Scientist: The target is 7,8-dihydroneopterin aldolase from the PVC group of bacteria, and the site spans helices, loops and a short stretch of strand.

The target sequence is: MSSDRKTMDQIRLSRITLNTVIGVNPRERKTPQPVNVDLTLHLDLRAAGRRDRLRDTIDYAALVQRVRKVASKSHFRLLESLAEALAGLCLREKRVAAVDVTVEKPQALPGIGVAVTISRSR

The starting antibody Fv is: VH: EVQLVESGGGLVQPGGSLRLSCAASGFNLFLAAIHWVRQAPGKGLEWVAVIDGLEDSTAYADSVKGRFTISADTSKNTAYLQMNSLRAEDTAVYYCARFGVYGSNPEYYWGQGTLVTVSS VL: DIQMTQSPSSLSASVGDRVTITCRASQDIRKFLAWYQQKPGKAPKLLIYSADKLQSGVPSRFSGSGSGTDFTLTISSLQPEDFATYYCQQLYSDPYTFGQGTKVEIK

Predicted starting complex, target first:
Amino acid sequence: MSSDRKTMDQIRLSRITLNTVIGVNPRERKTPQPVNVDLTLHLDLRAAGRRDRLRDTIDYAALVQRVRKVASKSHFRLLESLAEALAGLCLREKRVAAVDVTVEKPQALPGIGVAVTISRSR
Amino acid sequence: EVQLVESGGGLVQPGGSLRLSCAASGFNLFLAAIHWVRQAPGKGLEWVAVIDGLEDSTAYADSVKGRFTISADTSKNTAYLQMNSLRAEDTAVYYCARFGVYGSNPEYYWGQGTLVTVSS
Amino acid sequence: DIQMTQSPSSLSASVGDRVTITCRASQDIRKFLAWYQQKPGKAPKLLIYSADKLQSGVPSRFSGSGSGTDFTLTISSLQPEDFATYYCQQLYSDPYTFGQGTKVEIK
């Protein structure tokens, strides 16, 4: 990550639990499984903080609903692919300069979760 | 490979109707916004309409509001432009397109275009 | 609605010339701007996205600059295949309007 991103304001959406078809195994292709998502949105929050207006910030509830819609309608094989889709979704918000996406399969292996983290900027 | 393929163009009389189709492949339509852009012979590009399947929203250029309706069938991965009350000035090549940046990648795709001629 | 004004509407140039095309938005669109090349009978081809990012496969003689309201497409050394019409498009808000186009012709 560049130094500019580390100094920018952020909104964190943590512990978004989804059920989605993901993975390459035949069982995984038929049955949704739990996936945990964390999103970190990098943006300028100064106007929202000064004016106390929703239009100057991100509607978090709407974004989470869109995240859930992607999960319910997608059948990705790879965590990387789901992460790319969610990063793209976040960057549709024009105020968002960059996003960090973590997607975790907590039941990927016996006793082992597997997670992917990606960072994308416009 | 991402493809957008338009169909349904043709010759129609003023006041008539025509429905254009945009078949998408290589991506899921519900994750994207699909646009219609037109170009009259010898003229520039004019944005016409957009449907965003994720937001369940549409928007239109003023020149077509009330006459054109954009829709989509996500089960067929196809967008539609219903054109009613057609006028001579609607004569153009109609493109369907996807615009924007998703993740780190530009997602700019255009179909080949379909010609609509409105003439008596 | 955001109006996009391109300048000039046409120009004549020779192979090897430096060509500059400008696009002005009627309001701040940040870097939500694309540049296209179009040849007769073909769909537009993306050259530059996000105001200054070169599309894959586009020659490095093409460059874009600007932010806010004033944007520039530059062709550093014009080639025979660059004679075409060029359009800017804002992608900030609907309607996602285009500039009127700039026709680049052989002198």
């Amino acid at each position: 990550m560049s130094s500019d991103r580390k100094t920018m304001d952020q909104i964190r959406l943590s512990r978004i639990t989804l059920n989605t078809v993901i993975g390459v195994n035949p069982r995984e292709r038929k049955t949704p499984q739990p996936v945990n998502v964390d999103l970190t949105l990098h943006l300028d929050l100064r106007a929202a903080g000064r004016r106390d207006r929703l239009r100057d910030t991100i509607d978090y509830a709407a974004l989470v609903q869109r995240v859930r819609k992607v999960a319910s309608k997608s059948h990705f094989r790879l965590l990387e692919s789901l992460a790319e889709a969610l990063a793209g979704l976040c960057l549709r918000e024009k105020r968002v300069a960059a996003v960090d996406v973590t997607v975790e399969k907590p039941q990927a292996l016996p006793g082992i979760g597997v997670a992917v983290t990606i960072s994308r900027s416009r | 490979e991402v493809q957008l393929v338009e169909s349904g163009g043709g010759l129609v009389q003023p006041g008539g109707s025509l429905r254009l189709s945009c078949a998408a492949s290589g991506f899921n339509l519900f994750l994207a916004a699909i646009h219609w852009v037109r170009q009259a012979p010898g003229k520039g590009l004019e944005w016409v309409a957009v449907i965003d399947g994720l937001e369940d929203s549409t928007a239109y250029a003023d020149s077509v509001k009330g006459r054109f309706t954009i829709s989509a069938d996500t089960s067929k991965n196809t967008a539609y432009l219903q054109m009613n009350s057609l006028r001579a000035e609607d004569t153009a090549v109609y493109y369907c397109a996807r615009f924007g940046v998703y993740g780190s990648n530009p997602e700019y795709y255009w179909g080949q275009g379909t010609l609509v001629t409105v003439s008596s | 609605d955001i109006q996009m004004t391109q300048s000039p509407s046409s120009l004549s140039a020779s192979v090897g010339d430096r060509v500059t095309i400008t696009c002005r938005a009627s309001q701040d669109i940040r870097k939500f701007l694309a540049w296209y090349q179009q040849k007769p009978g073909k769909a537009p081809k993306l050259l530059i996205y996000s105001a200054d990012k070169l599309q894959s496969g586009v020659p490095s003689r093409f460059s874009g600059s600007g932010s806010g309201t004033d944007f520039t497409l530059t062709i550093s050394s014009l080639q025979p295949e660059d004679f075409a019409t060029y359009y800017c498009q804002q992608l900030y808000s609907d309607p996602y309007t285009f500039g009127q186009g700039t026709k680049v012709e052989i002198k």

How should I read the trials?

Colleague: Every structure and every effect on binding here is computed rather than measured. HC and LC mark the antibody's heavy and light chains, each numbered sequentially, and unmarked residues belong to the target. Each trial makes swaps in the template, the best design so far. The starting design has no reliable pose.

Scientist: Suppose LC F32->H is present. Does this become a poorer binder?

Colleague: Yes, it is predicted to be poorer. This CDR-L1 ring becomes smaller and more polar, but neither version is placed reliably, so contacts cannot explain why.

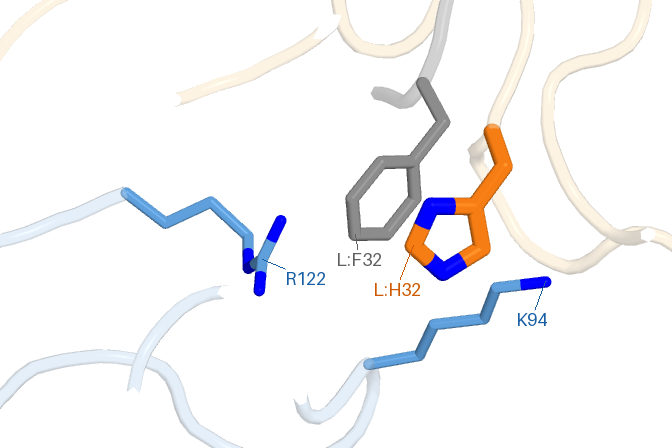
LC F32->H near target K94 and R122, with the old side chain gray, the new one orange and target residues blue. Here and below, any dashes link polar atoms that lie close in one sampled model; the text follows the consensus of the predictions, so the two can differ.

Scientist: How would you characterise the impact of LC R30->I and LC Y92->E on the bound state?

Colleague: The modelled bound state is destabilised, so the template stays. CDR-L1 loses a positive charge and CDR-L3 trades a ring for an acid. The pose remains uncertain, and neither swap can be singled out.

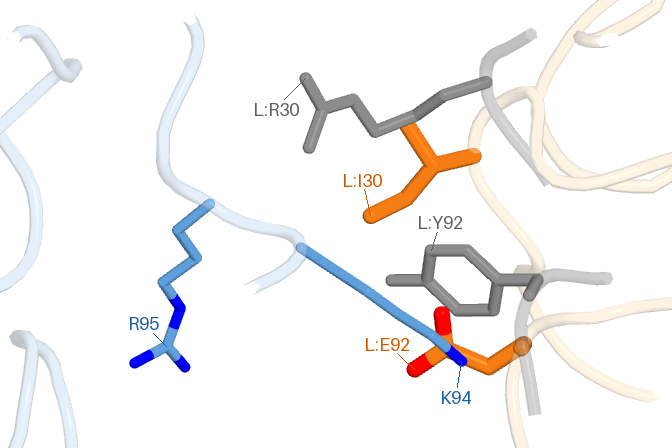
LC Y92->E and LC R30->I with target K94 and R95.

Scientist: Up, down or flat: how do HC G53->S and HC V101->I affect binding?

Colleague: Up, by prediction, and both enter the template. A pose emerges, with HC S53 in CDR-H2 grazing target K69 and HC I101 in CDR-H3 grazing target G88. Serine may restrain its loop and isoleucine adds hydrophobic surface, but such light contacts explain little.

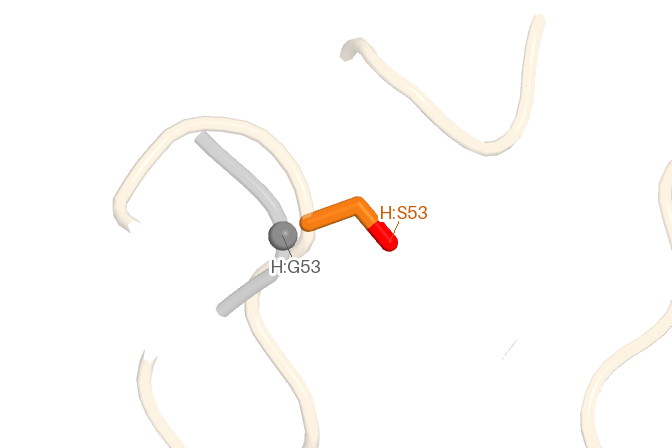
Close-up of HC G53->S.

Scientist: True or false: relative to the template, HC E55->D with HC G103->S favors binding.

Colleague: True, by a large predicted margin, and both are kept. HC G103 only skims the target, whereas serine packs against R122, hydrogen-bonds to its backbone and pairs backbone to backbone with S121. The shorter acid at HC 55 gives up packing and a salt bridge with R66 and just reaches L89 and R92.

Elsewhere, HC F30 moves from K69 to S74 and F76, HC L31 moves from V70 to A85, and HC L54 leaves R66. Anchoring CDR-H3 to the target's strand may help, though the swaps' effects cannot be separated.

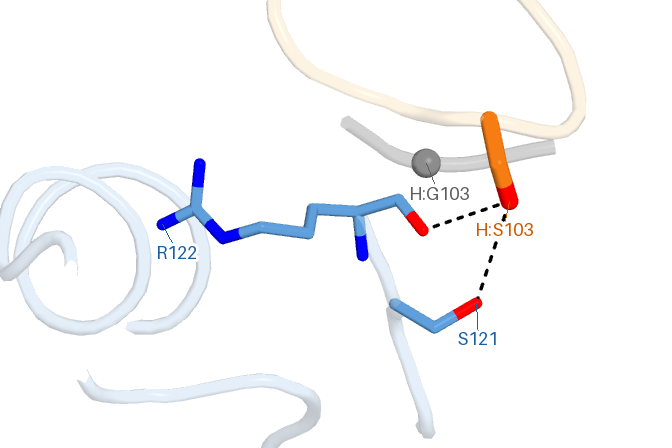
HC G103->S with target S121 and R122, the old binder laid onto the new pose.

Scientist: Tell me whether the LC L91->Y variant gains or loses affinity.

Colleague: It loses a great deal of predicted affinity and is dropped. Either CDR-L3 residue makes a backbone hydrogen bond to target K94. However, HC F30 and HC L31 leave F76, HC D52 stops packing against R92, and HC L54 shifts toward R66 and K69. The bulkier ring may alter how the whole antibody sits.

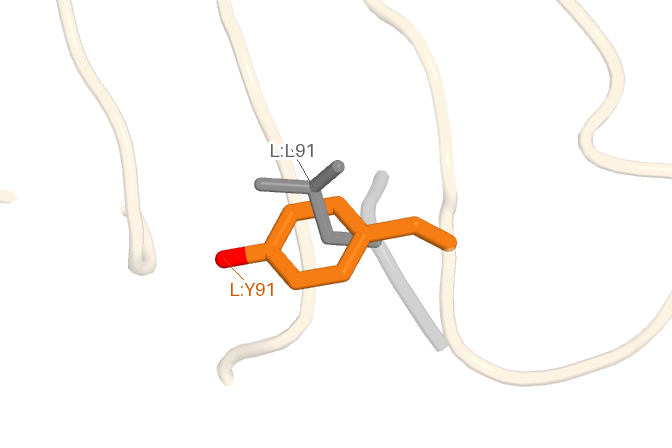
Close-up of LC L91->Y.

Scientist: Suppose HC L54->G and HC I101->L are present. Is the binder poorer?

Colleague: Yes, far poorer in the prediction. HC L54 nestles among target V70, A85, G88, L89 and R92, while glycine only brushes K69, V70 and K73. HC 101 moves from target L91 to R92, and HC L31 loses its backbone bond to R92. Vacating a largely hydrophobic patch is a plausible cause, though either swap may contribute.

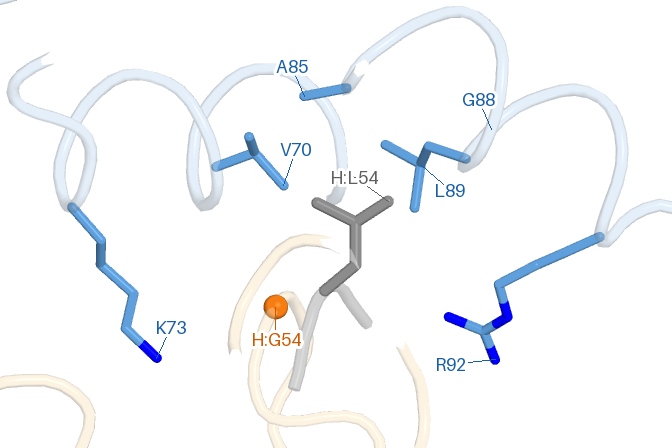
HC L54->G with target V70, K73, A85, G88, L89 and R92.

Scientist: What is the impact of LC D94->Y on the bound state?

Colleague: It is predicted to be stabilised, and the swap joins the template. Neither residue at this CDR-L3 position holds a steady target contact, but LC Y96 gains a hydrogen bond to target K94, while HC L54 stops packing against G88. The benefit seems indirect, perhaps through the loop's shape.

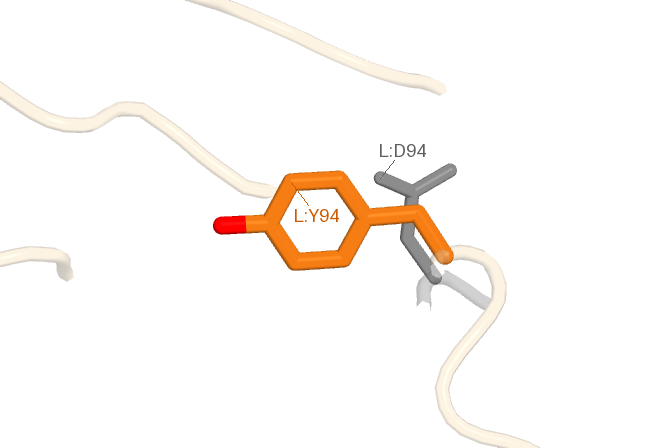
Close-up of LC D94->Y.

Scientist: Up, down or flat for HC N28->S with HC P106->Q?

Colleague: Predicted binding goes down. HC 28, in CDR-H1, has no lasting contact either way, and the new glutamine in CDR-H3 only grazes R122. HC D55 and HC S104 gain packing against R66 and R120 respectively, but HC L54 loses A85 and HC I101 loses target L91. The swaps may disturb the loops that present those hydrophobic side chains.

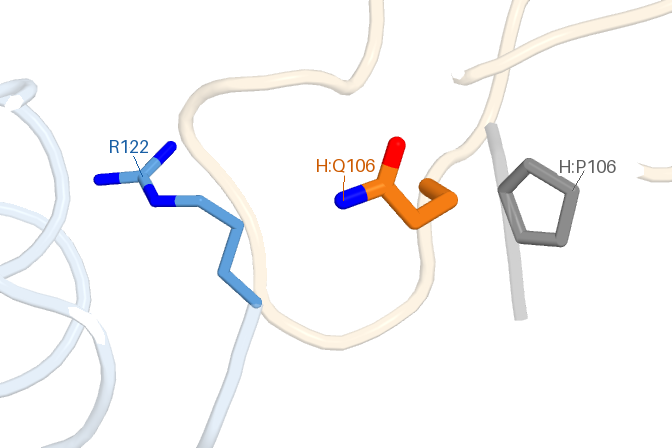
HC P106->Q with target R122.

Scientist: True or false: HC D52->L with LC Y96->E favors binding.

Colleague: False; the pair is expected to disfavor it strongly. Leucine at HC 52, in CDR-H2, still lies against R92 but cannot form aspartate's salt bridge. Glutamate at LC 96 loses tyrosine's hydrogen bond and scarcely reaches K94, despite its complementary charge. HC L54 also comes off L89 and R92. A new salt bridge from HC D55 to R66 apparently cannot compensate.

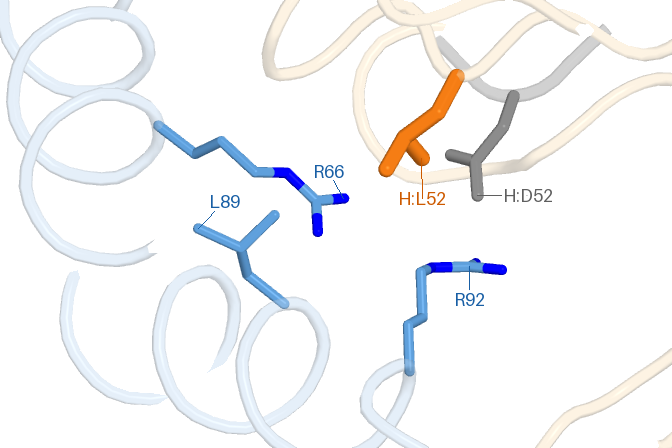
HC D52->L with target R66, L89 and R92.

Scientist: Does the variant with HC A32->W and LC R30->W gain or lose affinity?

Colleague: It loses predicted affinity. HC 32 only skims R92, whatever its size. LC R30 hydrogen-bonds to the backbone of K94, whereas tryptophan leans on R95 instead. HC D55 gains contacts with R66 and K69, but HC I101 leaves target L91. The lost contacts may matter more than their replacements.

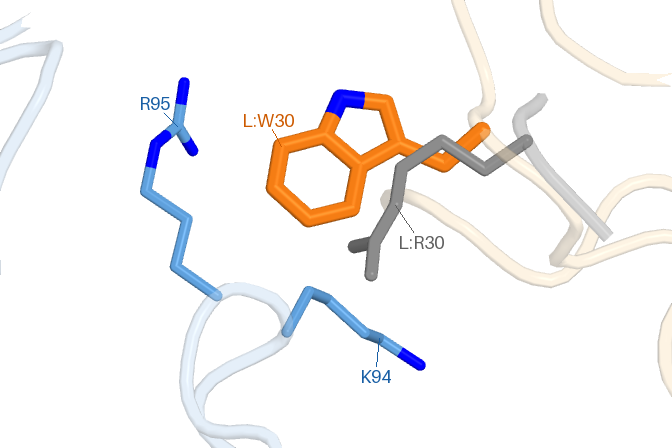
LC R30->W with target K94 and R95.

Scientist: Suppose HC A32->W comes with HC L31->K instead. Is that poorer than the template?

Colleague: Yes, it is predicted to be poorer. Lysine keeps this CDR-H1 position's backbone bond to R92 but rests against F76 rather than A85, and the tryptophan again hardly engages R92. HC I101 gains a backbone bond to R122 but leaves target L91. Both variants with HC W32 lose that packing, which casts suspicion on it without isolating it.

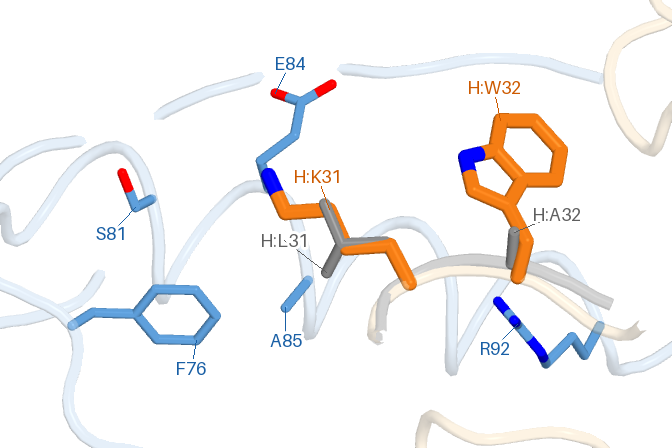
HC L31->K and HC A32->W with target F76, S81, E84, A85 and R92.

Scientist: How would you characterise the bound state with HC N28->S alone?

Colleague: It is greatly destabilised in the model. Neither residue contacts the target steadily, yet HC L54 loses A85, HC D56 loses its salt bridge to K69, and HC F30 picks up V70. Asparagine may support the shape of CDR-H1. The contacts do not explain why the penalty is milder alongside HC P106->Q.

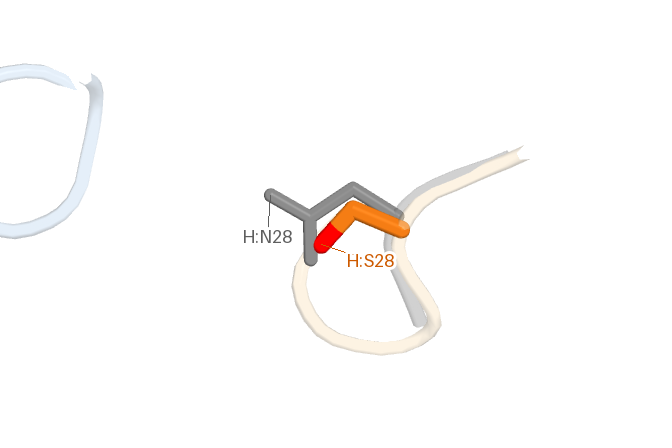
HC N28->S, the old binder laid onto the new pose.

Scientist: Up, down or flat: what do HC F30->W and HC D52->R do to binding?

Colleague: Sharply down, by prediction, and no reliable pose remains. In the template, HC F30 lies against K73, S74 and F76, and HC D52 pairs with R92. Arginine there could repel R92, and tryptophan may be too large for phenylalanine's place, but both are inferences.

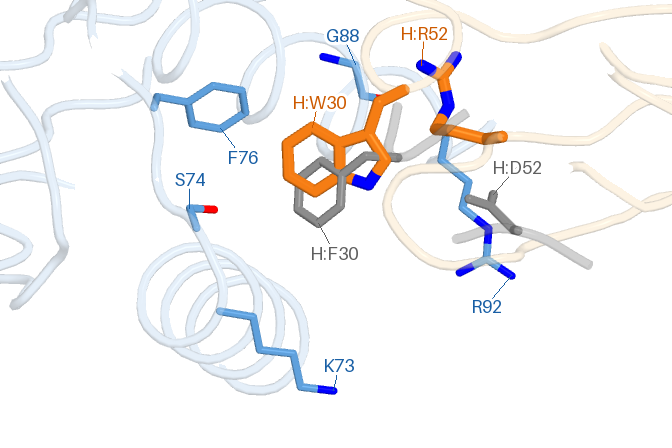
HC F30->W and HC D52->R with target K73, S74, F76, G88 and R92.

Scientist: True or false: HC S53->T with LC F32->P favors binding.

Colleague: False; computed binding is far weaker. Threonine keeps serine's backbone bond to K73, but proline loses the ring's packing against K94 and R122. HC L31 loses A85 and R92, and HC S103 loses its bond to R122, although HC Y102 gains bonds to E84. With the earlier histidine result, this suggests that phenylalanine suits the long aliphatic stems of those basic residues, though threonine may share the blame.

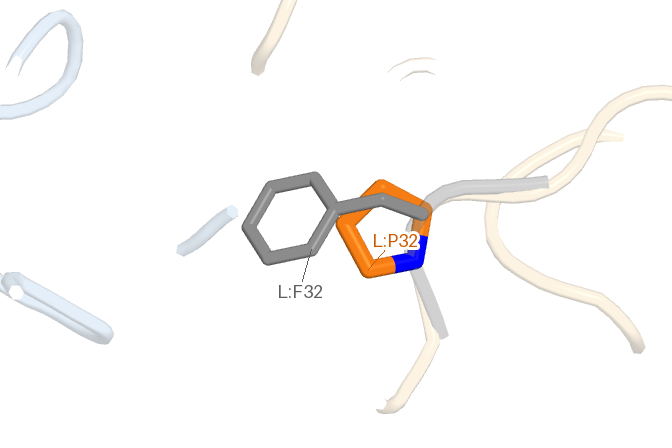
LC F32->P, the old binder laid onto the new pose.

Scientist: Tell me whether HC L54->S with HC D55->Y gains or loses affinity.

Colleague: It loses heavily in predicted affinity. Tyrosine turns aspartate's glancing contacts with R66, L89 and R92 into packing, and hydrogen-bonds to E93 and the L89 backbone. Serine, however, offers only a bond to R92 in place of leucine's broad packing, and HC F30 loses F76. As with glycine, a small residue at HC 54 probably leaves the hydrophobic patch poorly filled.

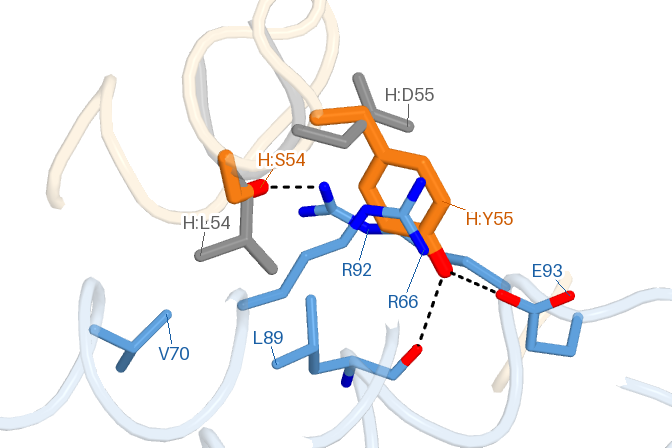
HC L54->S and HC D55->Y with target R66, V70, L89, R92 and E93, the old binder laid onto the new pose.

Scientist: Suppose HC L31->I is present. Does the binder become poorer?

Colleague: No, it is predicted to be about as good, and the template stays. Isoleucine preserves the A85 packing and backbone bond to R92, and adds F76. HC I101 gains G88 and HC Y102 bonds to E84, with no clear benefit. The position seems to tolerate a similar hydrophobic side chain.

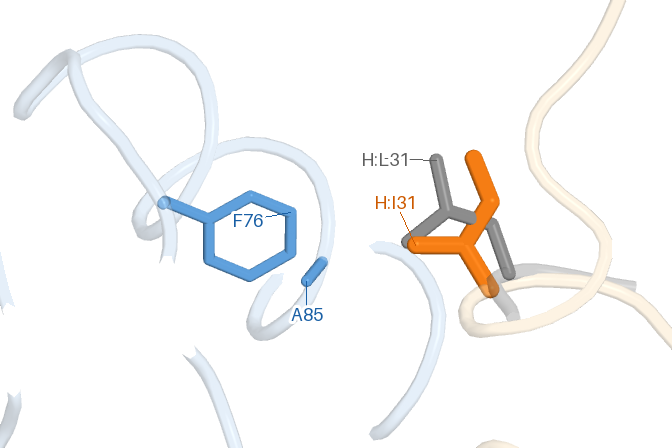
HC L31->I with target F76 and A85.

Scientist: What impact do HC S53->W and LC L91->Q have on the bound state?

Colleague: The computed bound state is greatly destabilised. Both positions keep their backbone bonds, to K73 and K94 respectively. HC D55 gains a salt bridge to R92, but HC L31 loses its bond there, HC L54 loses A85, and HC I101 loses target L91. Added bulk at one position or polarity at the other may displace neighbouring loops.

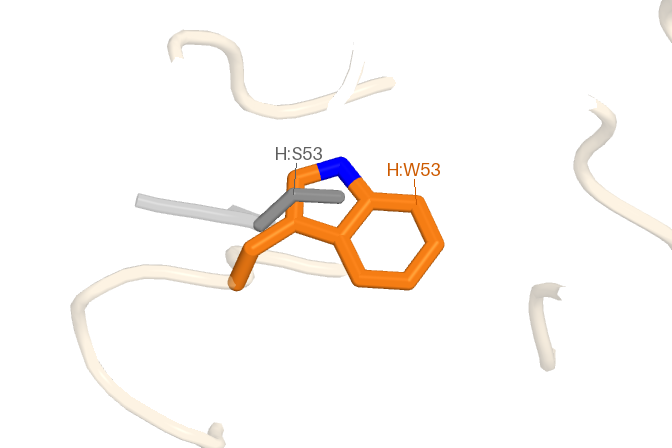
Close-up of HC S53->W.

Scientist: Which design is best overall?

Colleague: It is the template carrying HC G53->S, HC E55->D, HC V101->I, HC G103->S and LC D94->Y. It is predicted to bind far better than the start, with moderate confidence in its interface.

Its sequence is: VH: EVQLVESGGGLVQPGGSLRLSCAASGFNLFLAAIHWVRQAPGKGLEWVAVIDSLDDSTAYADSVKGRFTISADTSKNTAYLQMNSLRAEDTAVYYCARFGIYSSNPEYYWGQGTLVTVSS VL: DIQMTQSPSSLSASVGDRVTITCRASQDIRKFLAWYQQKPGKAPKLLIYSADKLQSGVPSRFSGSGSGTDFTLTISSLQPEDFATYYCQQLYSYPYTFGQGTKVEIK

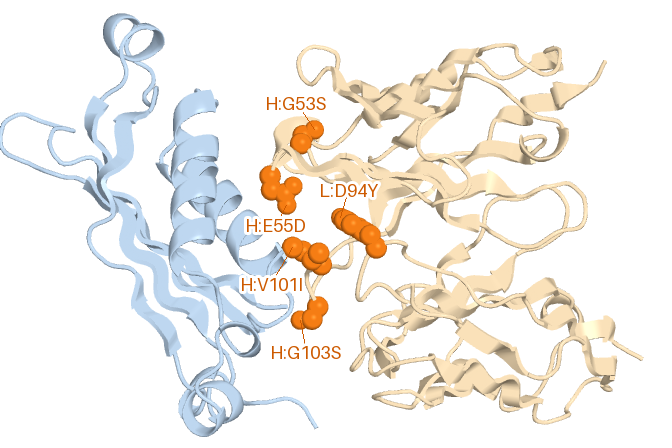
The final complex, with the target pale blue, the binder pale orange and side chains that differ from the start as orange spheres.

Scientist: So what does this target want from a binder?

Colleague: The predictions favor hydrophobic packing on the helices, with acids facing the nearby basic residues. That means leucine at HC 54 against V70, A85 and L89, leucine or isoleucine at HC 31, phenylalanine at HC 30 beside F76, and HC I101 and HC Y102 over target L91. HC D52 pairs with R92, and HC D56 with K69 and K73. Small serines suit HC 53 by K73 and HC 103 by R122. Target K94 is held by the ring of LC F32 and by hydrogen bonds from LC R30, LC L91 and LC Y96, apparently helped indirectly by LC Y94.

Single swaps argue against serine at HC 28, histidine at LC 32 and tyrosine at LC 91. Paired swaps argue, less directly, against shrinking HC 54, removing the acid at HC 52 or enlarging HC 32. Overall, the predictions favor preserving this packing and the residues that may shape the loops, since extra contacts often come at the cost of existing ones.